User: The target is the bacterial protein-export protein SecB.

Target sequence: MADDNNSNGATNPTLSILAQYTKDLSFENPGAPRSLQARDKAPTININVNVNANPLSDTDFDVVLSLNAEAKDGDKTVFHTELVYGGVFRVAGFPQEHMLPVLFIECPRMLFPFARQIIADVTRNGGFPPLMIDPIDFTQMFAQRVAEEQARAKVQAVPN

Starting minibinder: DELILKGIASYIKELIDQGIDLFGIRGGQNALYTILNNFDISEDLKEFARSLLKELDELEANQ

Every structure and binding outcome here is a prediction, with no experimental measurement behind it.

The first step is Y11H. In helix 1, the binder's Y11 rests against target P101 and I105 and hydrogen-bonds to E106. Is Y11H predicted to be a neutral change as far as binding goes?

Reply: Yes, about neutral. H11 keeps those contacts and also packs against target E106. Elsewhere, binder L3 meets target E97, and binder N30 loses its hydrogen bond to target D137. Either polar ring seems able to do this job. The starting design remains the incumbent, the best so far, on which each mutation is made.

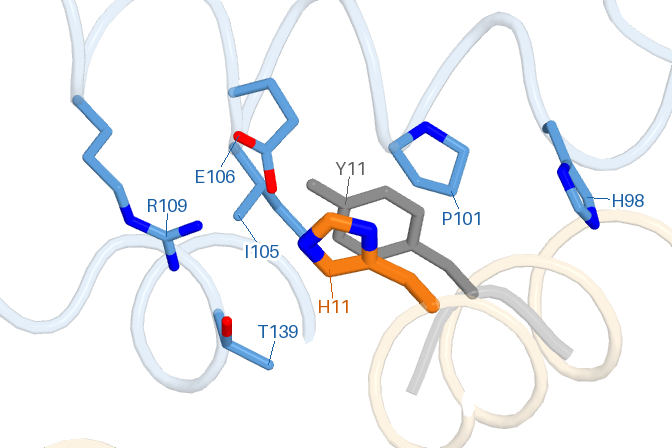
Y11H near target P101, I105 and E106, with the old side chain gray, the new one orange and target residues blue. In every panel, a dashed line is a polar contact in that particular model; only those that persist from model to model count as bonds in the text.

User: Binder T34, in helix 2, hydrogen-bonds to target Q140 and touches A143. Would T34L tighten or loosen the modelled grip on the target?

Reply: Neither, likely, so the incumbent stays. L34 lies against target A143 and Q144, but the bond to Q140 goes, as does the one from binder A31's backbone. Added nonpolar contact may offset those losses.

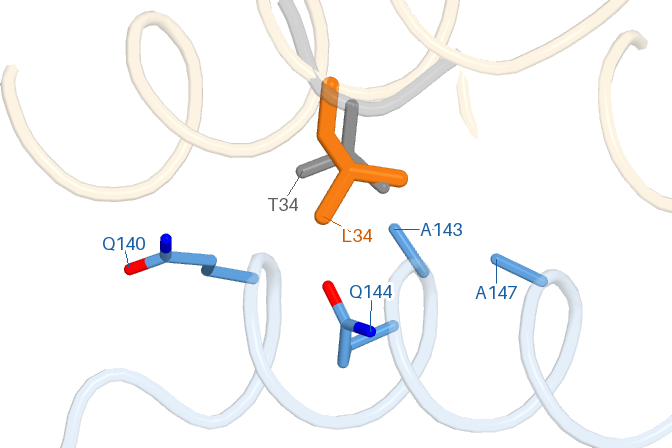
T34L with target Q140, A143, Q144 and A147.

User: Binder L15, in helix 1, has no consistent contact with the target. True or false: L15K would outperform the incumbent in predicted binding.

Reply: True, and by a wide margin. K15 forms a salt bridge with target E106. The long, positively charged side chain probably reaches an acidic partner that leucine cannot use. The L15K variant becomes the incumbent.

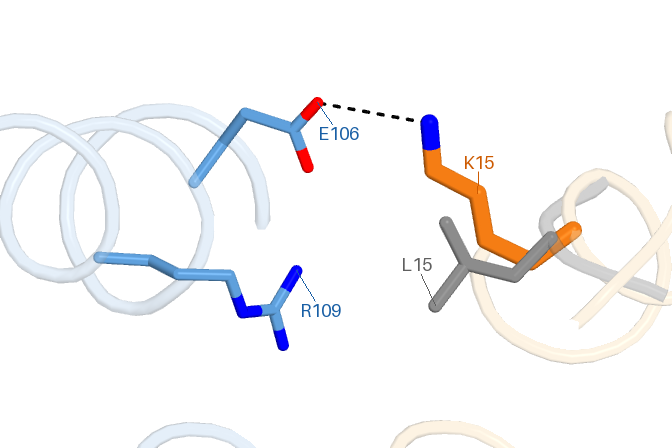
L15K with target E106 and R109.

User: In this incumbent, S10 in helix 1 hydrogen-bonds to target H98. Should S10L be considered a predicted gain-of-binding variant?

Reply: No, it is expected to lose binding. L10 leans on target E97 and H98, but its side chain cannot hydrogen-bond. Binder Y11 also loses its backbone bond to target H98, and binder K15 comes near the similarly charged target R109. A small polar residue seems to suit this spot better, and S10 stays.

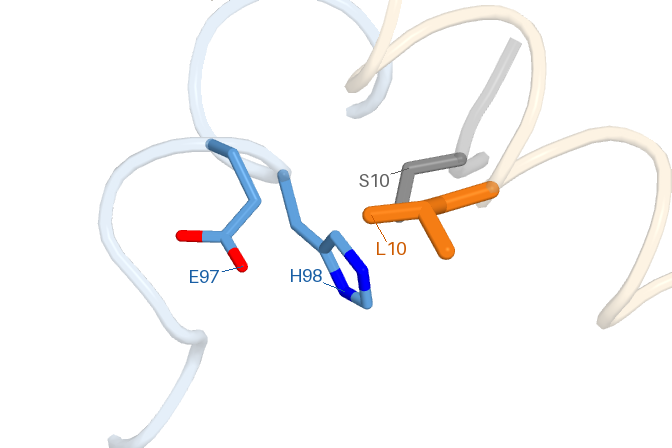
S10L with target E97 and H98.

User: Binder A31, in helix 2, sits against target T139. Is computed binding enhanced by A31Y?

Reply: No, it is sharply diminished, and A31 stays. The variant cannot be placed reliably on the target, so its contacts are unknown. Plausibly the helix lies too close to SecB here to accommodate an aromatic ring.

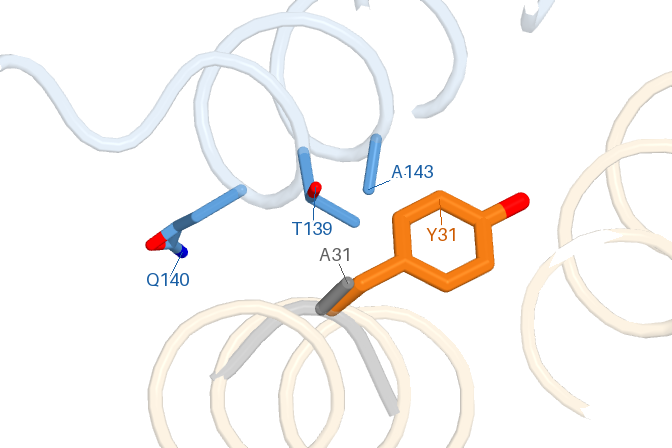
A31Y laid onto the earlier design's pose, with target T139, Q140 and A143.

User: Binder L5, in helix 1, touches target V146. Is L5M a neutral change for predicted binding?

Reply: No, it's detrimental, so L5 is kept. M5 still touches target V146 and adds A147, so the contacts don't explain the drop. One possibility is that the more flexible methionine costs more to hold in place.

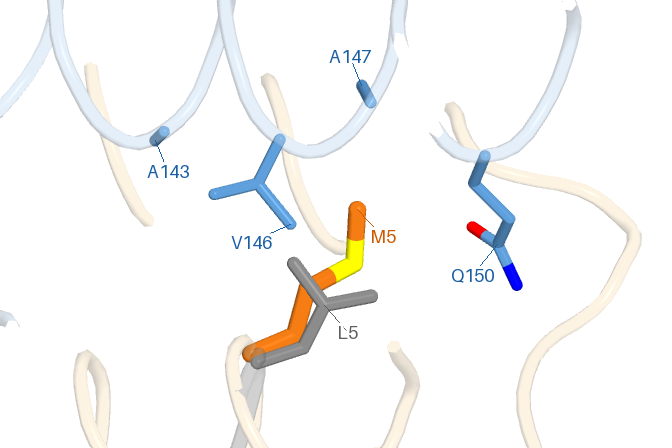
L5M with target A143, V146, A147 and Q150.

User: Binder I8, in helix 1, nestles against target F142 and A143. Would I8F be expected to tighten or loosen the grip?

Reply: Probably neither. F8 keeps both partners and reaches target I105 and T139, while binder Y11 gains packing with target H98 and E106. However, binder I4 and I12 lose contact with target F142 and T139 respectively, and binder N30 loses its bond to target D137. The larger ring appears to trade some contacts for others, and the incumbent stands.

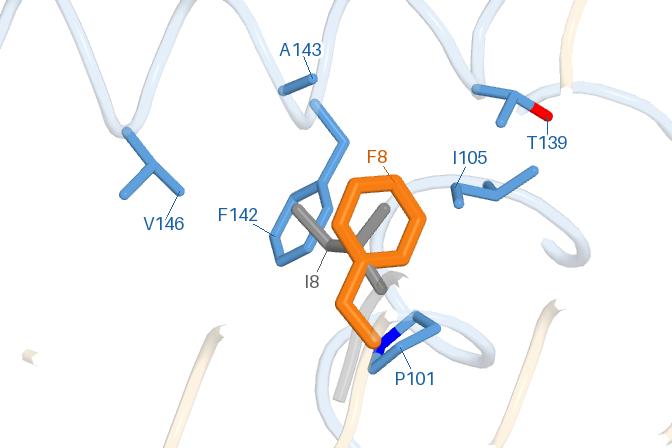
I8F with target I105, T139, F142 and A143.

User: Binder N30, in helix 2, hydrogen-bonds to target D137 and rests on Q140. True or false: N30E would beat the incumbent in modelled binding.

Reply: False, it would underperform, and N30 stays. E30 still touches target Q140, but it puts a negative charge beside D137. Exchanging a hydrogen-bond donor for a repelling carboxylate probably contributes to the loss.

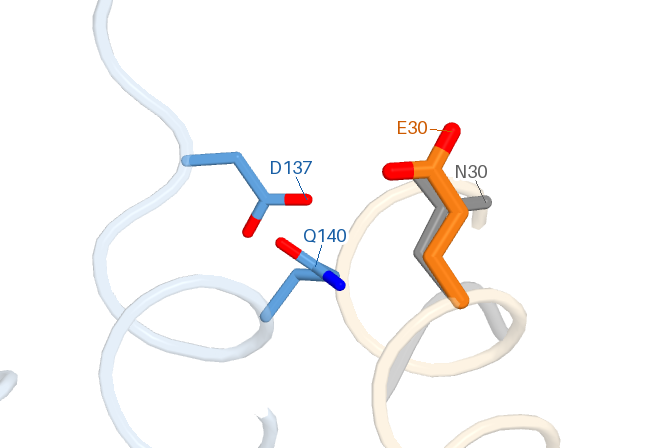
N30E with target D137 and Q140.

User: N30Y replaces the same asparagine, the partner of target D137 and Q140. Should it count as a gain-of-binding variant in the predictions?

Reply: No, predicted binding falls steeply, and the mutation is dropped. Y30 retains contact with target Q140 but makes no bond to D137. Binder S10 and Y11 also lose their hydrogen bonds to target H98, and binder T34 loses its bond to target Q140. The bulky ring may disturb how both helices sit.

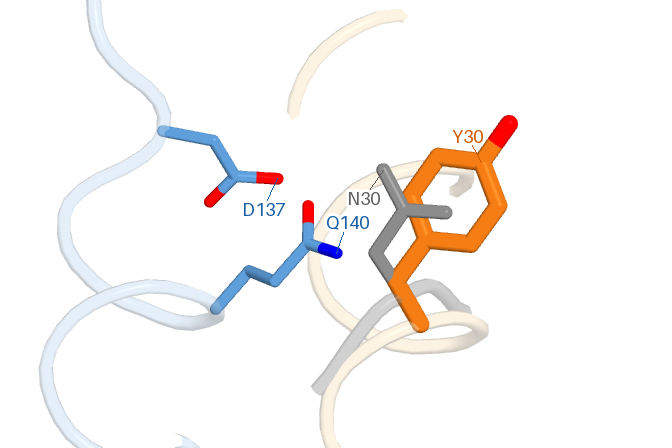
N30Y with target D137 and Q140.

User: Binder F23, in helix 2, covers the target loop residues P135, I136 and D137. Does F23R enhance predicted binding?

Reply: No, it diminishes it. R23 touches only target P135. Despite the acidic D137 in that loop, no salt bridge appears, and a flat hydrophobic ring probably fits the surface better. F23 stays.

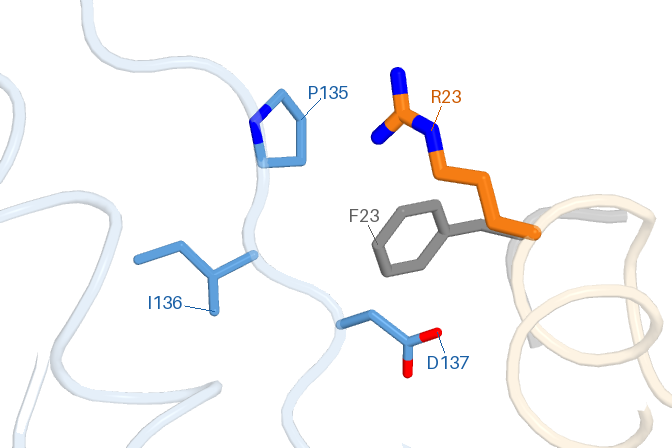
F23R with target P135, I136 and D137.

User: Back at binder L5, which contacts target V146, is L5Y neutral as far as computed binding goes?

Reply: No, it's detrimental. Y5 lies against target V146 and A147 and hydrogen-bonds to Q150 and the A147 backbone. As with methionine, the added contacts leave the decline unexplained, and leucine is retained.

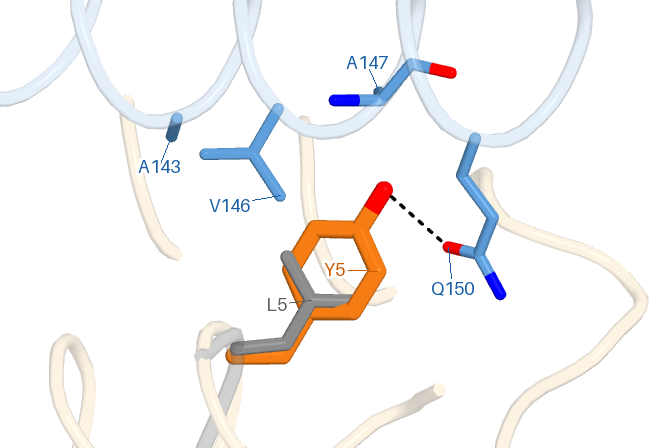
L5Y with target A143, V146, A147 and Q150.

User: Binder G27, in helix 2, only grazes target D137, T139 and Q140. Would G27I tighten or loosen the predicted grip?

Reply: Loosen it greatly, so G27 stays. No trustworthy bound arrangement emerges for this variant. Glycine probably lets the helix approach the target closely, where a branched side chain would collide with it.

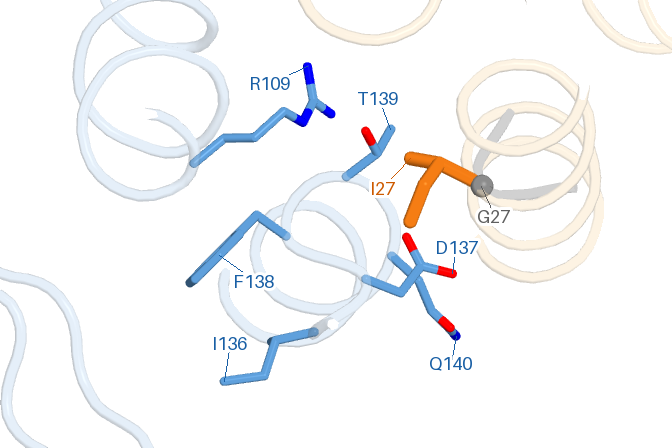
G27I laid onto the earlier design's pose, with target D137, T139 and Q140 among the residues drawn.

User: Binder I12, in helix 1, presses against target T139. True or false: I12T is expected to bind better than the incumbent.

Reply: False, it is expected to do far worse. T12 has no lasting contact with the target. The shorter, more polar threonine likely leaves a gap that isoleucine fills, and I12 is kept.

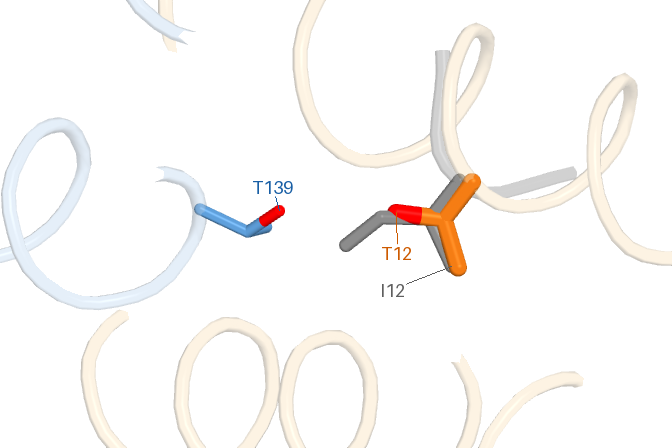
I12T with target T139.

User: Returning to binder N30, with its bond to target D137 and contact with Q140, should N30T be considered a computed gain in binding?

Reply: No, it is a large computed loss, and N30 stays. T30 touches target Q140 without bonding to D137, and binder Y11 loses its backbone bond to target H98. Glutamate, tyrosine and threonine all lose both bonds, which suggests that asparagine helps seat the wider interface. The D137 bond alone is unlikely to explain this, since Y11H and I8F lose it at no evident cost.

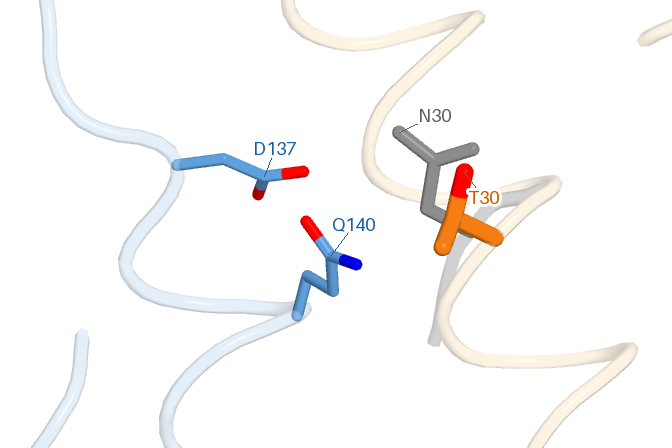
N30T with target D137 and Q140.

User: F39, in a binder loop, lies against target V146, A147 and Q150. Is modelled binding enhanced by F39P?

Reply: Yes, enhanced, and F39P joins L15K in the incumbent. P39 makes no persistent target contact in this variant, so the contacts don't account for the gain. Proline restricts the backbone and may favor a loop shape that suits the complex.

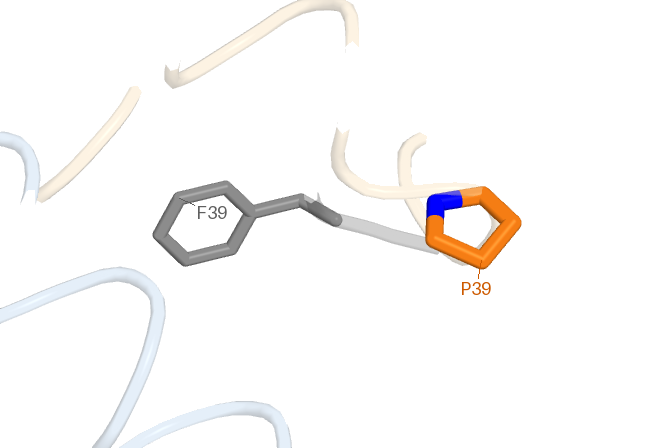
F39P with the old binder laid onto the new pose and no target residue close enough to be drawn.

User: In the same loop, binder N38 just brushes target A147 and Q150. Is N38V predicted to be neutral for binding?

Reply: No, it's beneficial, and it is carried into the incumbent. V38 settles against target A147, and binder F23 gains packing with target D137, while binder D40 loses packing with target K154. A compact nonpolar side chain probably matches the alanine's methyl group better than an amide does.

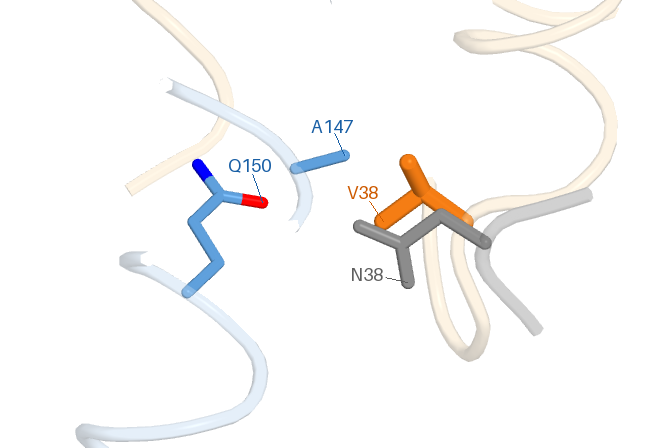
N38V with target A147 and Q150.

User: Which design is the best overall?

Reply: L15K+N38V+F39P, which is predicted to bind far better than the start and has a confidently modelled interface.

Its sequence is: DELILKGIASYIKEKIDQGIDLFGIRGGQNALYTILNVPDISEDLKEFARSLLKELDELEANQ

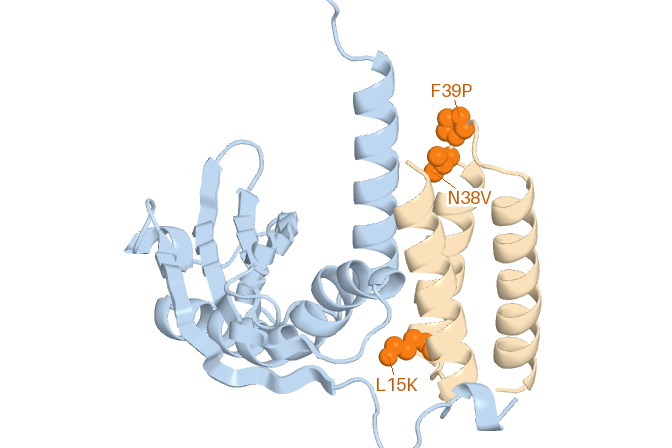
The whole final complex, with the target pale blue, the binder pale orange and the side chains of L15K+N38V+F39P as orange spheres.

User: What does this target want from a binder?

Reply: The predictions favor a hydrophobic face on binder helix 1, where I4, L5, I8 and I12 cover target L100, T139, F142, A143 and V146. Position 8 accepts isoleucine or phenylalanine, position 5 prefers leucine to methionine or tyrosine, and position 12 fares badly with threonine. Beside that face they favor polar partners: serine at binder position 10 for target E97 and H98, tyrosine or histidine at 11 for target E106, and especially lysine at 15 to pair with that same glutamate.

On helix 2, they favor an aromatic F23 over the target's P135 to D137 loop, very small residues at binder positions 27 and 31, and asparagine at 30 facing target D137 and Q140. Binder position 34 tolerates threonine or leucine. In the following loop, they favor valine at 38 against target A147 and proline at 39. In the final model, target K154 hydrogen-bonds to that proline's backbone and forms a salt bridge with binder D40.

The predictions argue against bulk at binder positions 27 and 31, leucine at 10, arginine at 23, and glutamate, tyrosine or threonine at 30.